# Antibody variants against mouse RNA-binding protein 12B-A

The starting design was an antibody Fv modelled against a loop-rich face of mouse RNA-binding protein 12B-A (Rbm12b1). All structures and rankings here are computer predictions of binding, not measurements.

Target sequence: FYVHLKNLSLNTNKRDLRNLFRDTDLTNDQIKFVYKDERRTRYAFVMFKNQKDYNTALGLHKTVLQYRPVLIDPVSR

Starting design: VH: QVQLVQSGAEVKKPGASVKVSCKGSGYGFADYYMHWVRQAPGQRLEWIGEINPSSGSTVYNQKFKGRVTLTVDISASTAYMELSSLRSEDTAVYYCARWESFYDAFDIWGQGTLVTVSS VL: DVVMTQSPLSLPVTPGEPASISCRSSQSLVWSDDNTHLNWYLQKPGQSPQLLIYGVSNRFSGVPDRFSGSGSGTDFTLKISRVEAEDVGVYYCMQGTRQPFTFGQGTKVEIK

Predicted starting complex, target first:
Amino acid sequence: FYVHLKNLSLNTNKRDLRNLFRDTDLTNDQIKFVYKDERRTRYAFVMFKNQKDYNTALGLHKTVLQYRPVLIDPVSR
Amino acid sequence: QVQLVQSGAEVKKPGASVKVSCKGSGYGFADYYMHWVRQAPGQRLEWIGEINPSSGSTVYNQKFKGRVTLTVDISASTAYMELSSLRSEDTAVYYCARWESFYDAFDIWGQGTLVTVSS
Amino acid sequence: DVVMTQSPLSLPVTPGEPASISCRSSQSLVWSDDNTHLNWYLQKPGQSPQLLIYGVSNRFSGVPDRFSGSGSGTDFTLKISRVEAEDVGVYYCMQGTRQPFTFGQGTKVEIK
């Protein structure tokens, strides 16, 4: 169960994302930031181990994190 | 409101240096790469380089071969471009432009700084 | 360096009529991320450039829907369905796929 996070602050770290998804059982190894030519992008992928956490994460679409609304889209594996 | 405000016009002689400032306001300055672009009279826009304000990391257009230096002052939310060994061909309007990596485009531009190089 | 070539370089138009601007790149602008980083900017007289279109076809916030972008690979087009007086200026295509980032020569749109 993967979601695609978009529009992240370039300063967002894994702790920030764990706090955003605090109602899920999320660990750092489930979070992958996207890089282009060794640069951080505003994108990340997050894997959830069950449907409940995945649905919880999708429900946080457009939540503001570090002054930016985070876009959260479903992704098929 | 988001804006970039640049320092005023400069007149320089060949061989001198110029340092143009670009102050960002209304946004998280360190969350965006700052780029510099110039436009000589009647010519196309030309990319000079970029700086990551968070790290100070830079990439330069090879055309400027060690003549350009980009820096930032995070506490002042200000980017600087210094161009040395000026030639008459360096006469141009110099712009700072904020790169929004969500769009992969320059979404905000400074007003431009005219640099004139003449004997 | 990727060379960007625009045509025409000068485009006089009658208000209310359509306009079309071509941009060609010397290399494909599609890269490993499958995104095409082709942008259009308008520089109105006495102003700095402003973003119109990003990613080939996406209108930036506040850009009227009479502006549309299309194309792929090396061939791109900006269309204005009905030119208005406020649309005068120089239009530039720009590639952001490969550094150094490069611009076209510009297309000067003016009222005849």

Antibody residues carry the prefix H: (heavy chain) or L: (light chain) and are numbered sequentially along each chain. Residues without a prefix belong to the target.

In CDR-H1, H:Asp31 formed salt bridges with Arg42 and Arg68 and hydrogen bonds with Ser9 and the Leu10 backbone. H:Tyr32 hydrogen-bonded to Arg68, and H:Tyr33 lay against Leu10 and Arg39. H:Glu50 in CDR-H2 paired with Arg39. In CDR-H3, H:Glu100 bridged Arg42 and Arg68, H:Ser101 hydrogen-bonded to Arg42, and H:Phe102 rested on Lys6, Asn7 and Leu71. From CDR-L1, L:Trp31 covered Lys36 and Asp37, while L:His37 hydrogen-bonded to Lys36.

Each candidate was made from, and compared with, the best design up to that point, called the working design.

1. H:Ser101Gln ranked worse than the starting design. Serine had hydrogen-bonded to Arg42, but the glutamine variant could not be placed reliably on the target. The longer side chain may have been hard to accommodate.

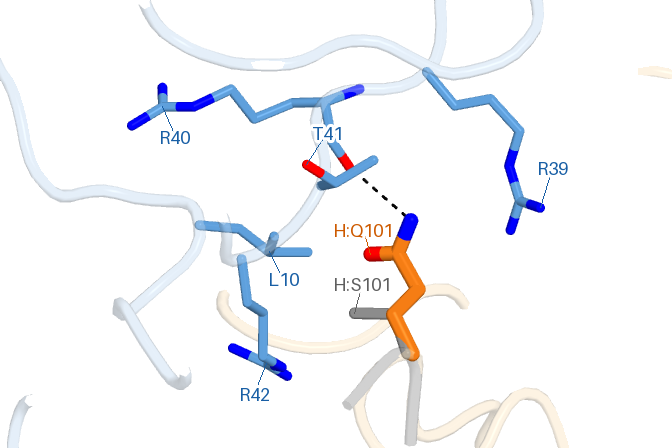
H:Ser101Gln, with the old side chain in gray, the new one in orange, and target residues including Leu10, Arg39 and Arg42 in blue. Throughout, dashed lines are the polar contacts of just the one model drawn; the description keeps to bonds found in a majority of the models.

2. H:Ser101Ala ranked better and became the working design. Alanine gave up the hydrogen bond to Arg42 and packed against that residue instead. Together with the glutamine result, this suggested that a compact fit mattered more here than a polar group.

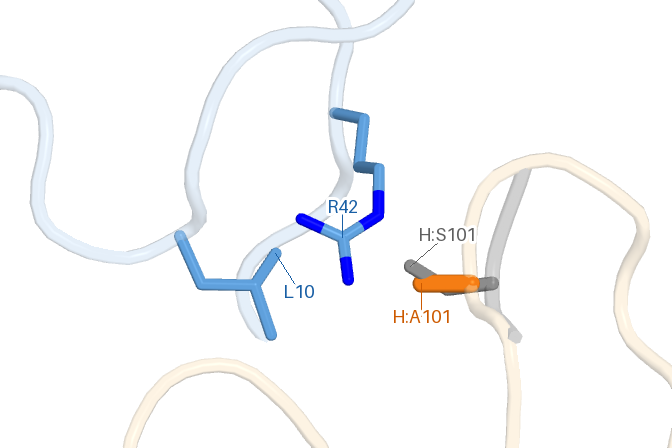
H:Ser101Ala beside target Leu10 and Arg42.

3. With H:Tyr32Asn, the candidate ranked far worse. Tyrosine had hydrogen-bonded to Arg68, and no dependable binding arrangement emerged without it. Asparagine can also form hydrogen bonds, but probably lacked the necessary reach and shape.

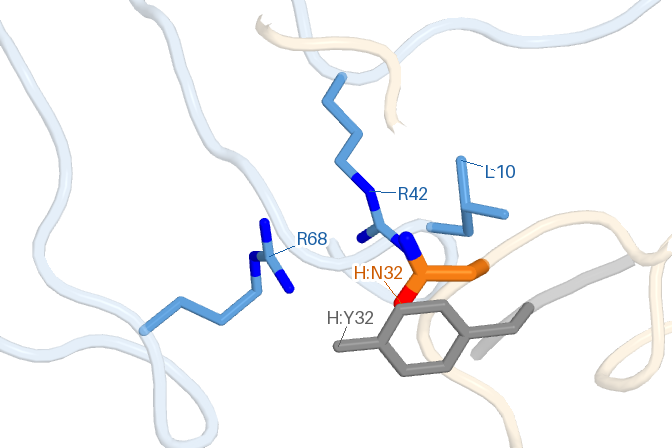
H:Tyr32Asn with target Leu10, Arg42 and Arg68.

4. The pair L:His37Asp and L:Phe101Trp ranked far worse. The histidine had hydrogen-bonded to Lys36, while the phenylalanine, in CDR-L3, had only grazed Arg39. An acid near a lysine might seem attractive, but the resulting complex was too uncertain to interpret, and neither mutation could be blamed alone.

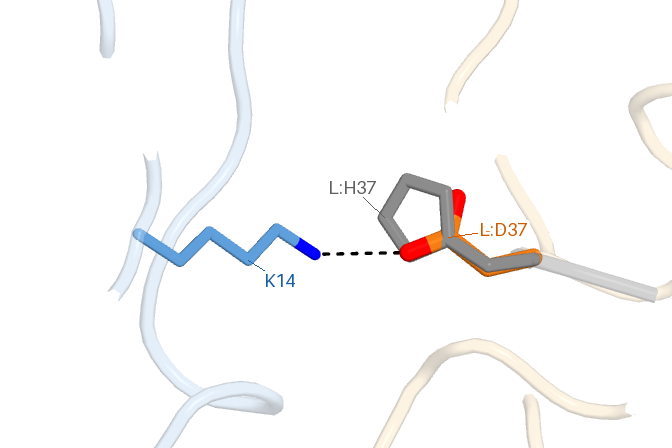
L:His37Asp with target Lys14, the previous antibody superimposed on the new pose.

5. Combining H:Val59Arg with L:Phe101Tyr gave a candidate that ranked better, and both were kept. The CDR-H2 valine had made no consistent contact. Arginine formed a salt bridge with Asp37, hydrogen-bonded to its backbone and lay against Arg39 despite their like charges. The tyrosine, with its added hydroxyl, hydrogen-bonded to Arg39. Elsewhere, H:Ser54 bonded to Asn11 and H:Asp104 paired with Lys36, which lost its hydrogen bond to L:His37. Either mutation, or both, could have supplied the gain.

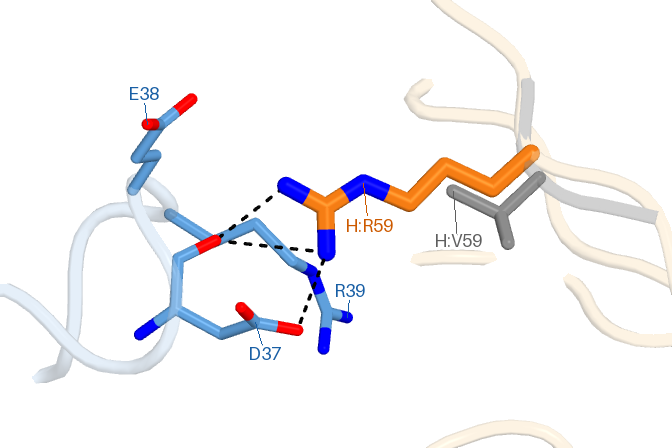
H:Val59Arg beside target Asp37, Glu38 and Arg39.

6. H:Phe102Asp ranked far worse. In the working design, the phenylalanine packed against Asn7 and Tyr43, and its backbone hydrogen-bonded to Tyr43. Aspartate lost these contacts and leaned on Arg42, while the salt bridge from H:Glu100 to Arg68 disappeared. A small charged group apparently could not replace the broad aromatic surface, even near basic residues.

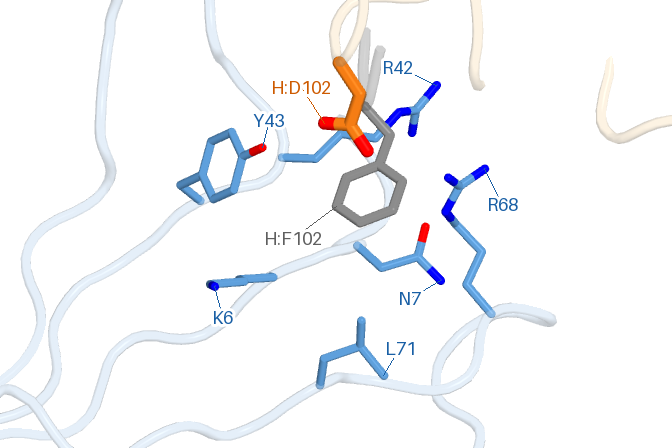
H:Phe102Asp among target residues including Asn7, Arg42, Tyr43 and Leu71.

7. H:Ala30Trp, in CDR-H1, ranked better and was carried forward. Alanine had merely brushed Asn11, whereas tryptophan reached Tyr67 and packed against it. Next door, H:Asp31 gained a hydrogen bond to Asn11 and lost its salt bridge to Arg68. The added aromatic contact plausibly outweighed that loss.

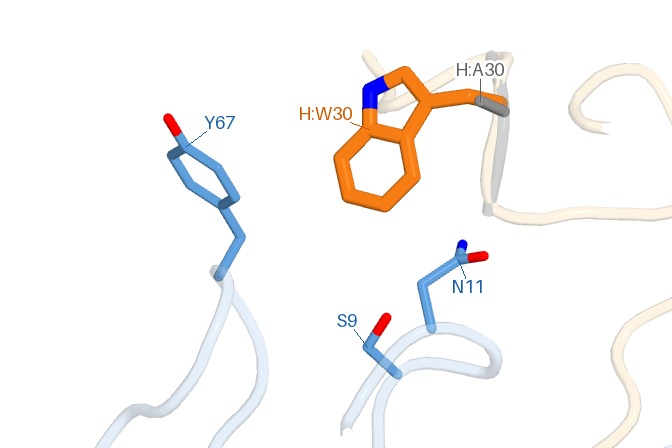
H:Ala30Trp with target Ser9, Asn11 and Tyr67.

8. Together, H:Asp31Trp and L:His37Trp ranked far worse. The aspartate had engaged Ser9, Leu10, Asn11 and Arg42, and the histidine had rested on Lys36. The double mutant had no trustworthy placement. Disruption of the aspartate's polar network was a likely cause, although the bulky light-chain replacement may have contributed.

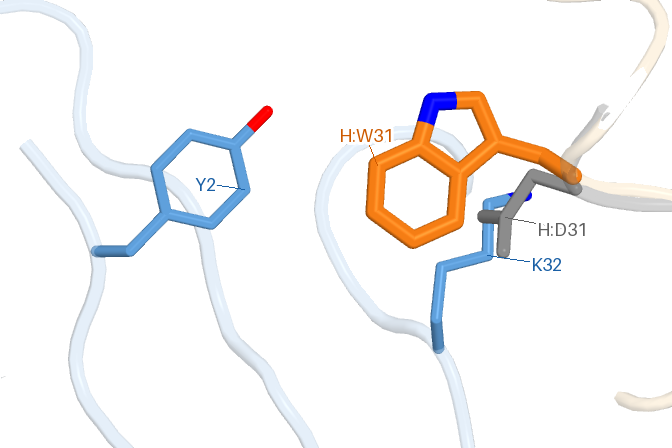
H:Asp31Trp with target Tyr2 and Lys32, the previous antibody superimposed on the new pose.

9. The candidate bearing L:His37Gln and L:Gln99Val ranked slightly worse. L:Gln37 preserved the packing against Lys36 and added a hydrogen bond, while the CDR-L3 valine lost glancing contacts with Asp37 and Arg39. The bond from H:Arg59 to the Asp37 backbone also went, as did the salt bridge from H:Asp104 to Lys36. These losses may have narrowly outweighed the new bond.

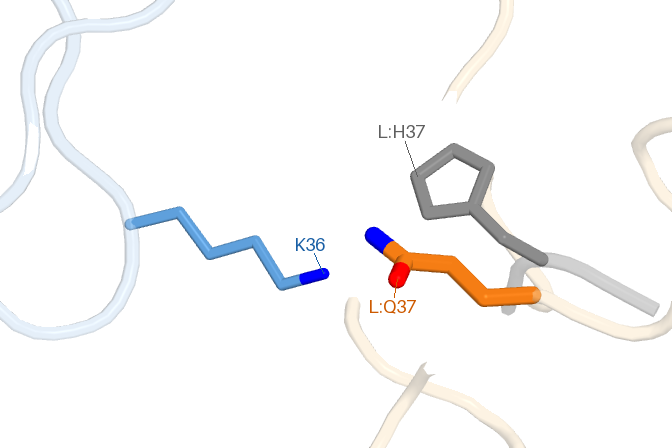
L:His37Gln beside target Lys36.

10. H:Tyr32Trp with L:Tyr101Asp ranked far worse. H:Tyr32 had hydrogen-bonded to Arg68, whereas L:Tyr101 by then made only marginal contact with Arg39. The new contacts could not be established with confidence. As with candidate 3, the result was consistent with a need for H:Tyr32, but the second mutation prevented a clean attribution.

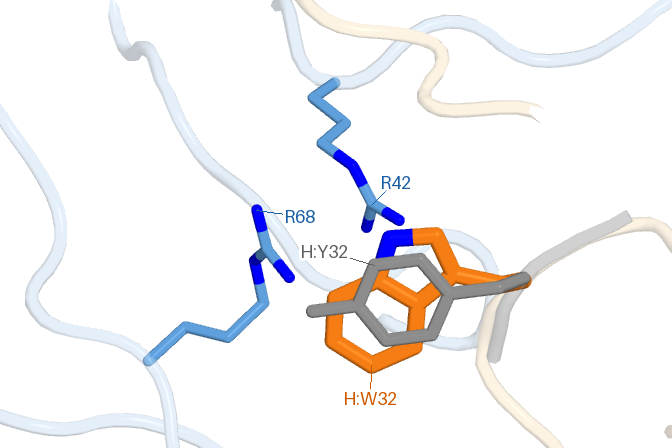
H:Tyr32Trp with target Arg42 and Arg68.

11. H:Gly28Thr and L:His37Tyr jointly ranked better, and both entered the working design. Where the CDR-H1 glycine had made no lasting contact, threonine packed against Tyr67. The new tyrosine lay against Lys36, as histidine had. Lys36 also gained a hydrogen bond to the L:Thr97 backbone and lost its salt bridge with H:Asp104. Fuller packing at either site could have explained the improvement.

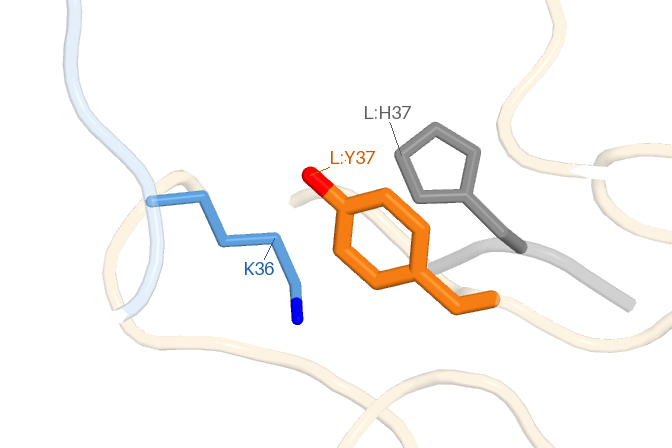
L:His37Tyr beside target Lys36.

12. H:Glu50Tyr ranked worse. It exchanged a salt bridge with Arg39 for packing against the same residue. Among other shifts, H:Arg59 moved its salt bridge from Asp37 to Glu38, and H:Thr28 left Tyr67. Arg39 seemed better served by an opposite charge, perhaps especially with the positive H:Arg59 nearby.

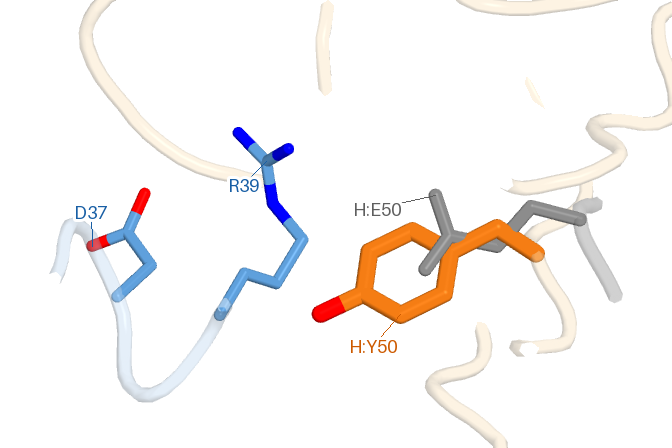
H:Glu50Tyr with target Asp37 and Arg39.

13. The H:Ala101Glu candidate ranked far worse. Glutamate retained alanine's packing against Arg42, reached Leu10 and formed a salt bridge with Arg39, so its own contacts did not explain the drop. However, H:Phe102 lost its packing against Tyr43, H:Thr28 left Tyr67, and H:Asp31 traded Asn11 for Arg68. The longer side chain may have disturbed the wider fit, in keeping with the glutamine result.

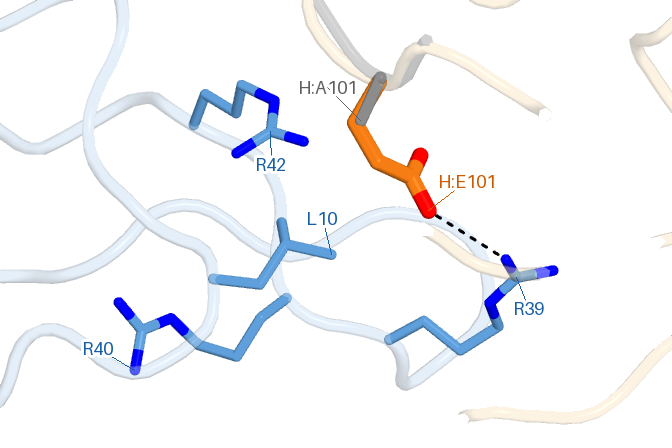
H:Ala101Glu among target Leu10, Arg39, Arg40 and Arg42.

14. H:Asp31Thr ranked far worse. Aspartate had hydrogen-bonded to Ser9, Asn11 and the Leu10 backbone while pairing with Arg42. With threonine, no reliable complex was predicted. This single mutation isolated the position's importance, probably because a neutral, branched side chain could not reproduce the carboxylate's network.

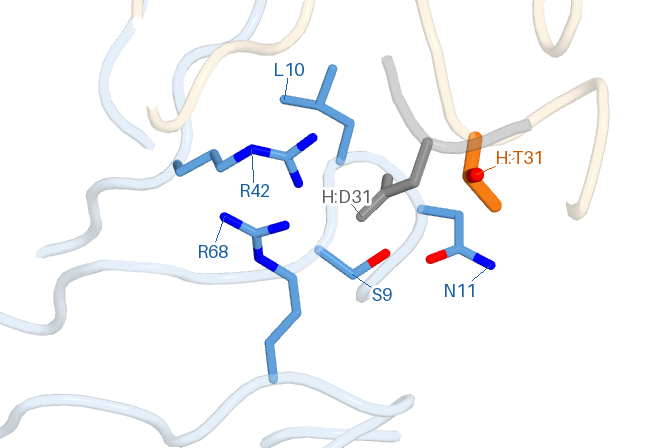
H:Asp31Thr among target Ser9, Leu10, Asn11, Arg42 and Arg68.

Candidate 11 was the best overall. It ranked far better than the starting design and had a confidently predicted interface. It carried H:Gly28Thr, H:Ala30Trp, H:Val59Arg, H:Ser101Ala, L:His37Tyr and L:Phe101Tyr.

Final design: VH: QVQLVQSGAEVKKPGASVKVSCKGSGYTFWDYYMHWVRQAPGQRLEWIGEINPSSGSTRYNQKFKGRVTLTVDISASTAYMELSSLRSEDTAVYYCARWEAFYDAFDIWGQGTLVTVSS VL: DVVMTQSPLSLPVTPGEPASISCRSSQSLVWSDDNTYLNWYLQKPGQSPQLLIYGVSNRFSGVPDRFSGSGSGTDFTLKISRVEAEDVGVYYCMQGTRQPYTFGQGTKVEIK

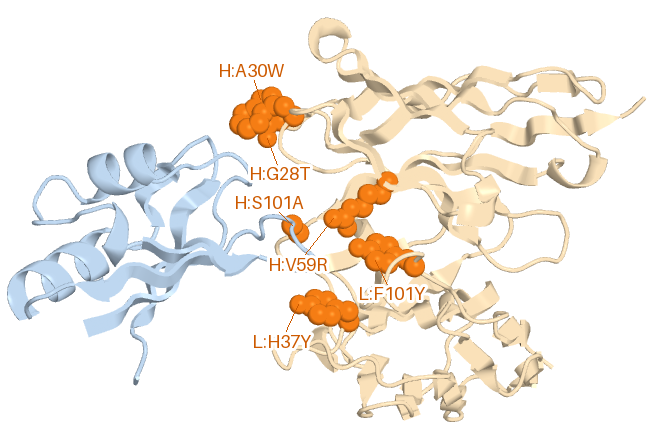
The final complex, with the target in pale blue, the antibody in pale orange and side chains that differ from the start as orange spheres.

For this target, the predictions favored acids placed against its arginines: H:Asp31 at Arg42, H:Glu50 at Arg39, and H:Glu100, which was never varied, at Arg42 and Arg68. Around these they favored aromatic residues, with H:Trp30 on Tyr67, H:Tyr32 bonding to Arg68, and H:Phe102 on Asn7, Tyr43 and Leu71, plus the small H:Ala101 against Arg42. H:Arg59 with L:Tyr101, near Asp37 and Arg39, and H:Thr28 with L:Tyr37, on Tyr67 and Lys36 respectively, were supported only as pairs. The predictions argued against replacing H:Asp31, H:Tyr32 or H:Glu50, lengthening H:Ala101, or trading H:Phe102 for an acid. Although the site was rich in positive charge, every candidate that introduced a new acid ranked far worse.